# Side-chain replacements in a minibinder against Q553D3

The starting design was a 105-residue minibinder that laid a five-stranded sheet against a largely helical surface of its target, the protein with UniProt accession Q553D3. All structures and binding outcomes described here were computed, and none was measured in an assay.

Target sequence: NRFKSVNELYSTELSYLNSLLILRDFYFIPMEVEARVTKLFKSEEINKVFSNLKSILQISTEITHLLEERLSVSPVKIGDIFVKFAPIFKIYVEYVNNFDKVAPQLKAMTENPQSKKFFSEQRNKSRVATDINSLLIMPVQRCPRYELLLREILKHTQEDHVEFKNIKSAYESIKDINKYINDR

Starting design: GSFKLVETTVDGIRVEVTMDGNRLFIVITVEGLTPEEAKEIAERLKELAEELAKKLGLEVIIFVAIRNGRVRIFVMVEGDSPEKLREFAERVIEEARKLAEKLGK

The predicted pose of the binder on its target:
């Protein structure tokens, strides 16, 4: 039903945000500290791995907060969020275009035993079994996932529902953005 | 495309800037505001960004979020001139600094 599909959008956004926070707090920030303090990493290497992750994190943070607010009010209205954010998702192009370089960069860095130890220790501290590569691919997958989630919500939204037009517009806007990102 | 992140914080005003080729992404966060202050700050910053983009011939997309005394403004700017994009970013940072001084934050 519609309620279930909207809750899935929210729950997966929260999970996505938590993954982005793990990347920031257990990898990006500690790596920047090591770059300054021990010179274990070069800023160039860190930027190649993370690209514009911080911008993506800020977007997901705000989407999560908006969804939480909207889910507490009946009828649930979330389509306008995605209509408004869709043009901003153009920043995902940079992340997606950079992604082919991430795994080779990480592999090159972990040839240094001290770097390999660092990544293992940070993964242990995060208490998450998912490795950094599996976390880093999530933004590449998120915009296509929004399209599927919005399509499912639209499928369960009757044409006379107050949110039908907004959900349809949101779905179409995200579909166009995914094409934009894919065309580069 | 090159990626740059510029972050500045002045007493509760945070400006984060990312630039890649023909695109500039700015996030301004202001906290510790009354509801009236949040509305005024949001309108002022939105008007500033729109006015500046028009003067520089840049396309701008702005999203404003207000929550519990926090204003967050997402500004995406596109243009063919890296120099004008840089000028836009510098002017926004300068105006954020002036705003922080006015607020005493």
């Amino acid at each position: 039903n519609r309620f279930k599909s909207v809750n899935e959008l929210y729950s997966t956004e929260l999970s996505y945000l938590n993954s982005l926070l793990i990347l920031r707090d257990f990898y990006f920030i500690p790596m920047e500290v090591e770059a300054r303090v021990t010179k274990l990493f070069k800023s160039e290497e860190i930027n190649k791995v993370f690209s514009n992750l911080k911008s993506i994190l800020q977007i997901s943070t705000e989407i999560t907060h908006l969804l939480e607010e909207r889910l507490s009010v009946s009828p649930v209205k979330i389509g306008d969020i995605f209509v408004k954010f869709a043009p901003i998702f153009k920043i995902y192009v940079e992340y997606v275009n950079n992604f082919d370089k991430v795994a080779p960069q990480l592999k090159a860095m972990t040839e240094n035993p001290q770097s390999k130890k660092f990544f293992s220790e940070q993964r242990n501290k995060s208490r998450v079994a998912t490795d950094i590569n599996s976390l880093l691919i999530m933004p590449v997958q998120r915009c296509p996932r929004y399209e599927l989630l919005l399509r499912e919500i639209l499928k369960h939204t009757q044409e006379d529902h107050v949110e039908f037009k907004n959900i349809k517009s949101a779905y179409e806007s995200i579909k166009d953005i995914n094409k934009y990102i894919n065309d580069r | 495309g090159s990626f740059k992140l510029v972050e500045t914080t002045v007493d509760g005003i945070r400006v984060e800037v990312t630039m890649d080729g023909n695109r500039l992404f700015i996030v301004i966060t202001v906290e510790g505001l009354t509801p009236e202050e949040a509305k005024e700050i949001a309108e002022r910053l939105k008007e500033l960004a729109e006015e500046l983009a028009k003067k520089l011939g840049l396309e701008v997309i702005i999203f404003v979020a207000i929550r519990n005394g926090r204003v967050r403004i997402f500004v995406m700017v596109e243009g063919d001139s890296p120099e004008k994009l840089r000028e836009f970013a510098e002017r926004v940072i300068e105006e954020a600094r002036k705003l922080a001084e006015k607020l005493g934050k």

Binder residues F25, F63 and F74 covered a hydrophobic patch that included target I59, L66, F85 and I88. Around them, binder E7 and E16 formed salt bridges with target K54, as did binder R70 and R72 with target E62. In the binder's N-terminal loop, F3 rested on target S51, N52 and E94. Every replacement was made in the binder and compared with the best variant so far, called the working design.

## 1. A65→D

As far as predicted binding went, A65→D was neutral. On strand 4, the alanine had touched target E62. In a shifted pose, the aspartate met target L66 and formed a salt bridge with target R70, but it also lay near target E69, whose like charge may have offset the gain. The replacement was not kept.

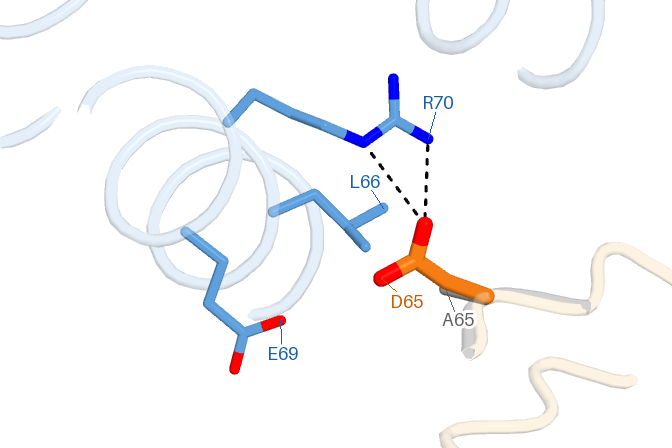
A65→D beside target L66, E69 and R70, with the old side chain in gray, the new one in orange and target residues in blue. These views use one predicted model apiece and draw its polar contacts as dashes; the text goes by what most predictions agree on, which may be fewer bonds.

## 2. F3→T

Modelling of F3→T indicated essentially unaltered binding. The replacement removed the ring that had lain against target S51, N52 and E94, but the variant could not be placed reliably, so the threonine's contacts remained unknown. Phenylalanine stayed.

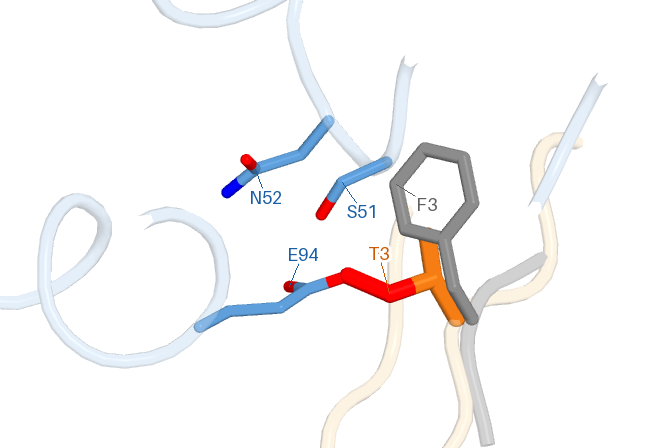
F3→T with target S51, N52 and E94.

## 3. F3→K

F3→K was predicted to be affinity-neutral. Again no dependable pose emerged. That both a small polar residue and a long cationic one could stand in for the ring suggested that its original contacts contributed little. The starting design remained the working design.

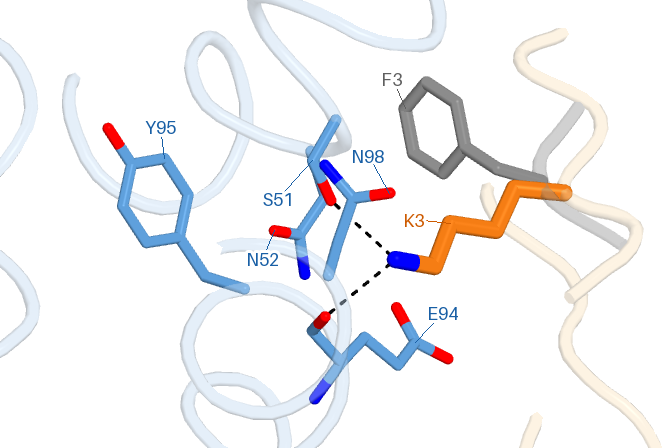
F3→K with target S51, N52, E94, Y95 and N98.

## 4. A65→E

Introducing A65→E increased the computed affinity. The position exchanged its contact with target E62 for packing against target L66 and a salt bridge to target R70, with target E69 close by. The pose shifted, bringing binder F3 and D20 against target K54 and letting D20 hydrogen-bond to the backbone of target S55.

Aspartate had found the same partners at position 65, so these alone did not explain the difference. Glutamate's extra methylene may have allowed better geometry between the two target charges. This variant became the working design.

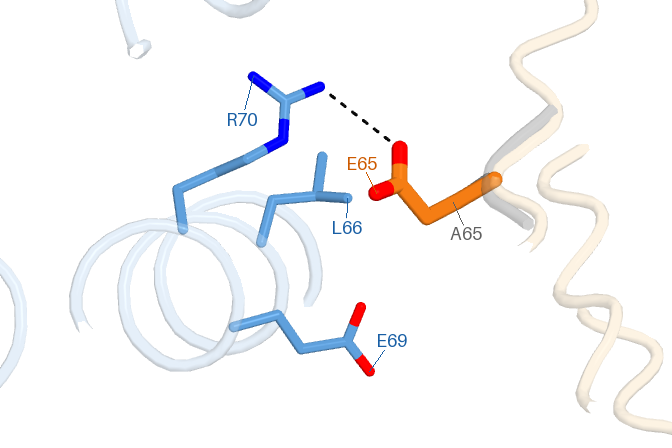
A65→E with target L66, E69 and R70.

## 5. I61→W

For the I61→W variant, predicted affinity rose sharply. The isoleucine on strand 4 had touched only target I88. Tryptophan lay against target K84, F85 and I88 and hydrogen-bonded to the K84 backbone, while binder F63 gained contact with target I81. The indole probably suited this patch because it combined a broad nonpolar face with a hydrogen-bond donor. The replacement was carried forward.

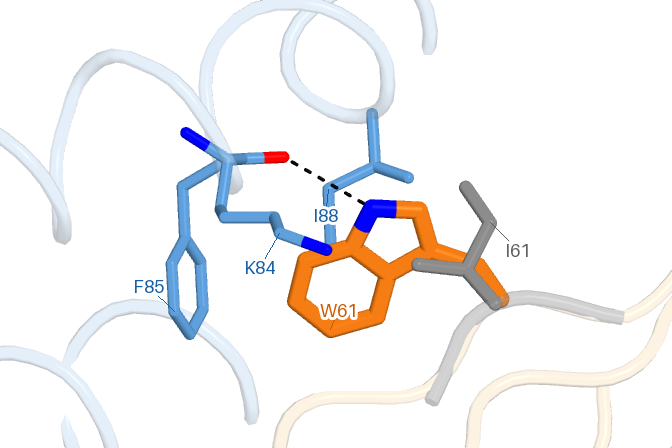
I61→W with target K84, F85 and I88.

## 6. F3→D

In terms of modelled binding, F3→D was strongly detrimental. The phenylalanine had leaned on target K54, whereas the aspartate found no lasting partner and the binder adopted a different pose. Since threonine and lysine had been tolerated, the negative charge may have mattered more than the loss of the ring, although those variants came from an earlier working design. The replacement was discarded.

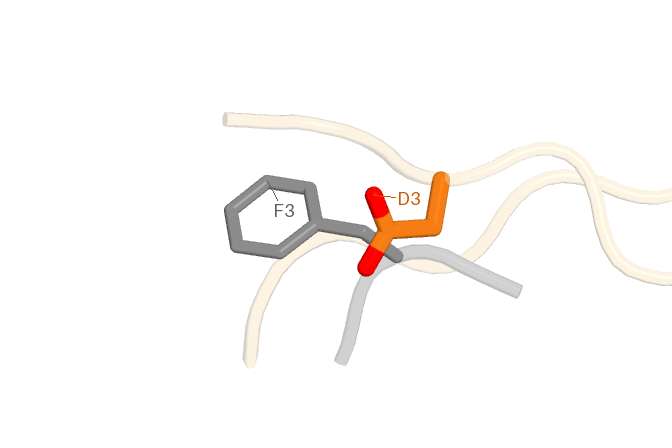
F3→D, with no target residue near enough to be drawn.

## 7. F3→W

The model returned much the same binding for F3→W. Tryptophan kept the contact with target K54 and also reached target R24, F28, I29 and L57. Elsewhere, binder R23 traded its salt bridge with target E94 for a hydrogen bond to target S55. The wider footprint in this loop brought no evident advantage, and the working design was unchanged.

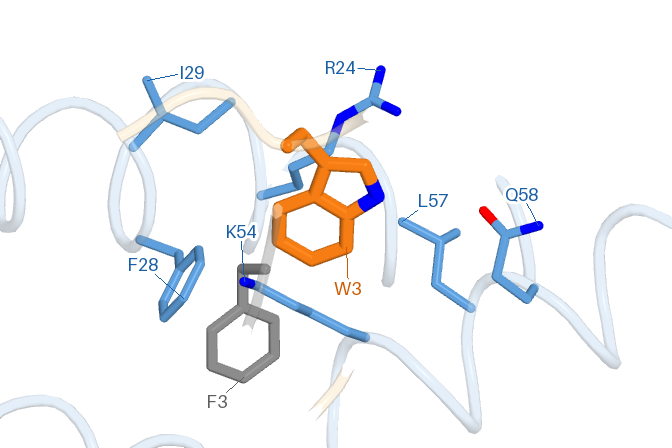
F3→W with target R24, F28, I29, K54, L57 and Q58.

## 8. F25→T + E65→W

F25→T + E65→W was computed to be severely affinity-reducing. On strand 3, binder F25 had rested against target S55 and Q58, while binder E65 had supplied the salt bridge to target R70. The pair removed both an aromatic surface and that charge, and no trustworthy pose resulted. Either loss, or the bulk of the tryptophan, could have been responsible. Neither replacement was kept.

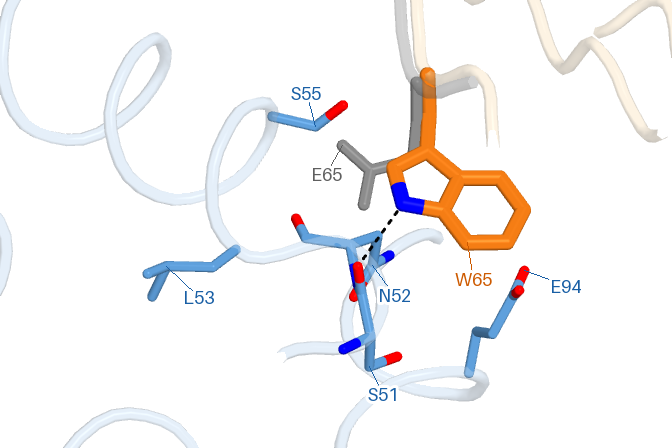
E65→W with target S51, N52, L53, S55 and E94.

## 9. M19→E + F63→I

Introducing M19→E + F63→I left the expected affinity about the same. On strand 2, the methionine had only grazed target K54, and the glutamate made a backbone hydrogen bond with it. At binder position 63, isoleucine retained target K84 and F85, lost L66 and I81, and gained I88. Binder W61 also lost its hold on target K84. Gains and losses may have cancelled, and the pair was set aside.

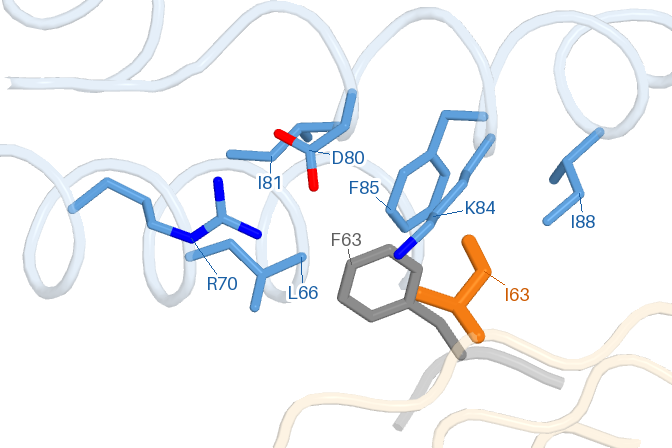
F63→I with target residues including L66, I81, K84, F85 and I88.

## 10. K4→Q

With K4→Q, predicted affinity stayed level with that of the working design. Neither side chain at this strand 1 position engaged the target consistently, which probably explained the indifference to its charge. Small changes elsewhere, including a backbone hydrogen bond between binder G1 and target E32, made no net difference. Lysine was retained.

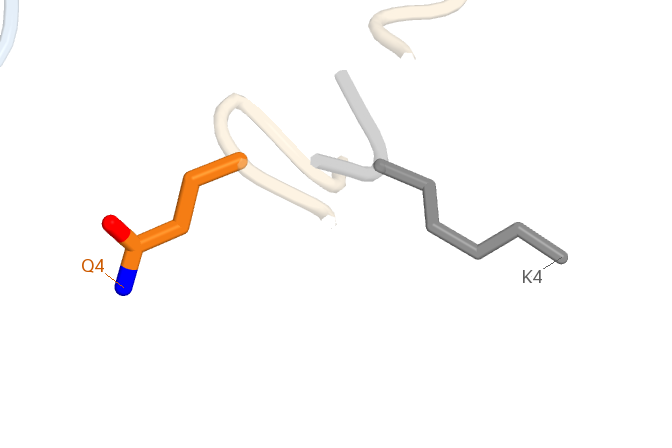
K4→Q, with no target residue within drawing range.

## 11. M19→Q + R67→F

For computed binding to the target, M19→Q + R67→F was beneficial. On strand 4, the arginine had lain against target E69 and hydrogen-bonded to its backbone and to target S72. Phenylalanine gave up those bonds and packed against target E69 and V73. The glutamine, like the methionine before it, only brushed target K54. Nonpolar contact with the valine was thus the likelier source of the gain, but neither replacement was tested alone. Both entered the working design.

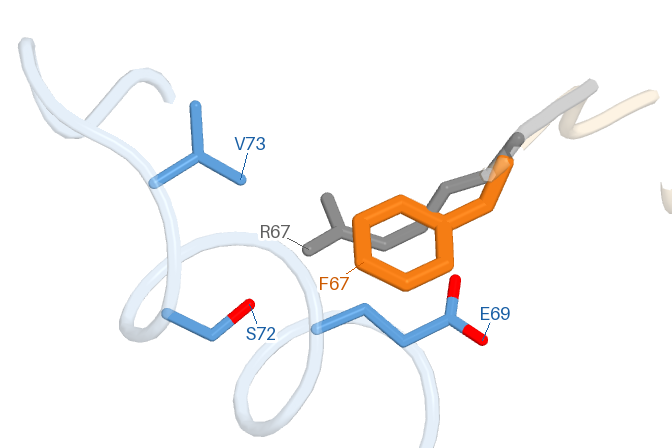
R67→F with target E69, S72 and V73.

## 12. V27→Y + I62→D

Modelling showed no appreciable change in binding for V27→Y + I62→D. On strand 3, the valine had scarcely reached target Q58, whereas tyrosine hydrogen-bonded to its backbone and touched target E62. On strand 4, the aspartate turned a marginal contact with target K84 into a backbone hydrogen bond. However, binder T18 lost its hydrogen bond to target Q58 and binder F25 left target I59, so the new interactions may merely have replaced old ones. The pair was not adopted.

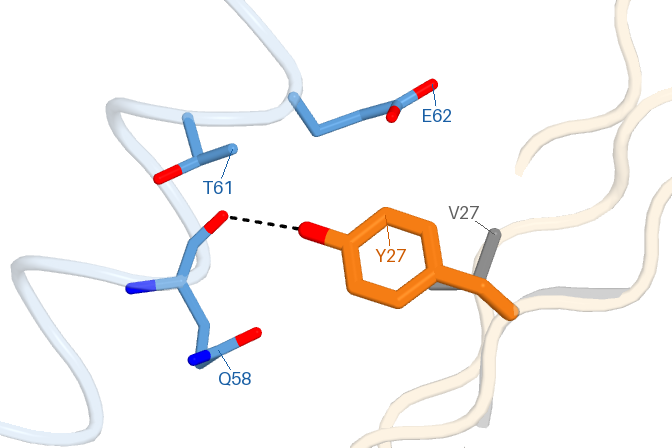
V27→Y with target Q58, T61 and E62.

## 13. D20→S

The prediction for D20→S was a large reduction in affinity. The strand 2 aspartate had sat against target K54 and hydrogen-bonded to both the backbone and the side chain of target S55. Serine held no stable contact, and the binder took up another pose. A short, neutral hydroxyl apparently could not replace a carboxylate able to accept both bonds. Aspartate was kept.

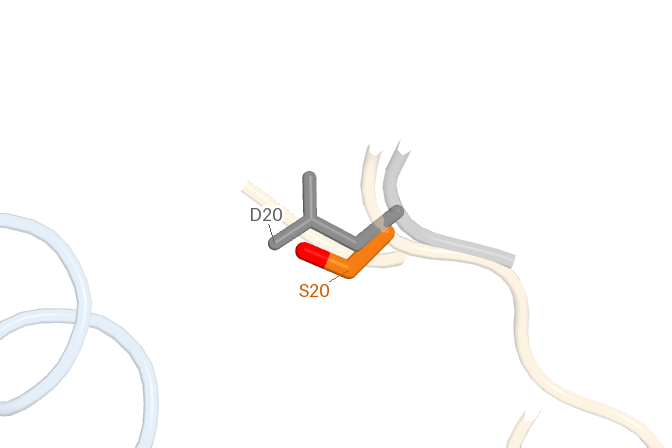
D20→S, with no target residue close enough to appear.

## 14. Q19→Y

Introducing Q19→Y left the modelled affinity essentially unchanged. Tyrosine made a backbone hydrogen bond with target K54, which the glutamine had hardly touched, while binder F3 lost its contact with that lysine. Glutamate had made the same kind of bond, suggesting that the side chain at binder position 19 mattered little. The replacement was not carried forward.

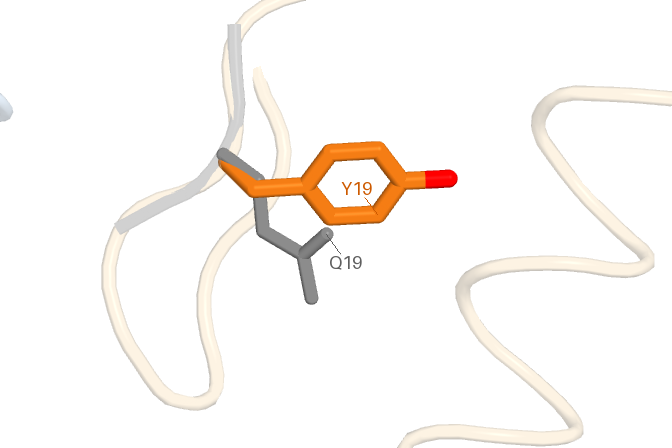
Q19→Y, with no target residue near enough to be shown.

## The final design and the target's preferences

The best design overall was that of step 11, which carried M19→Q + I61→W + A65→E + R67→F. It was predicted to bind far better than the starting design, and its interface was modelled with confidence.

Final design: GSFKLVETTVDGIRVEVTQDGNRLFIVITVEGLTPEEAKEIAERLKELAEELAKKLGLEVWIFVEIFNGRVRIFVMVEGDSPEKLREFAERVIEEARKLAEKLGK

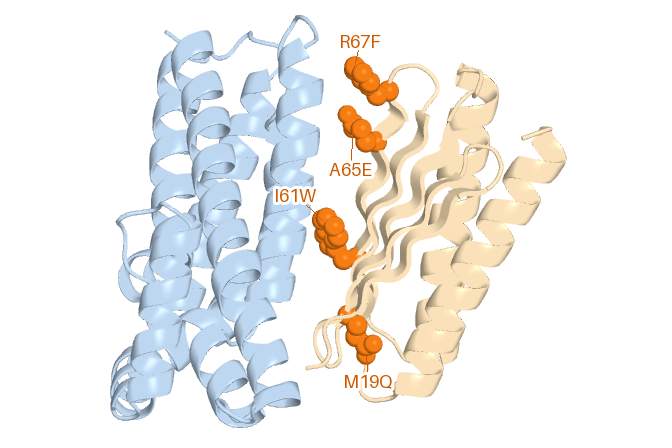
The final complex, with the target in pale blue, the binder in pale orange and the side chains that differ from the start as orange spheres.

The predictions favored a binder whose strand 4 matched the changing chemistry of the target surface. This meant tryptophan at 61 against target K84, F85 and I88, a hydrophobic residue at 63, and glutamate in preference to alanine or aspartate at 65, beside target L66 and R70. Phenylalanine at 67, next to target V73, probably helped as well. On strand 2, they favored aspartate at 20 to hold target S55. Binder F25 and F74 supplied further aromatic packing, and binder R72 paired with target E62, although their individual contributions were not isolated.

Binder positions 4 and 19 appeared permissive, and larger aromatic residues at 3 or 27 added contacts without a predicted benefit in the variants tried. The changes to avoid, on these predictions, were aspartate at 3, serine at 20, and threonine at 25 combined with tryptophan at 65.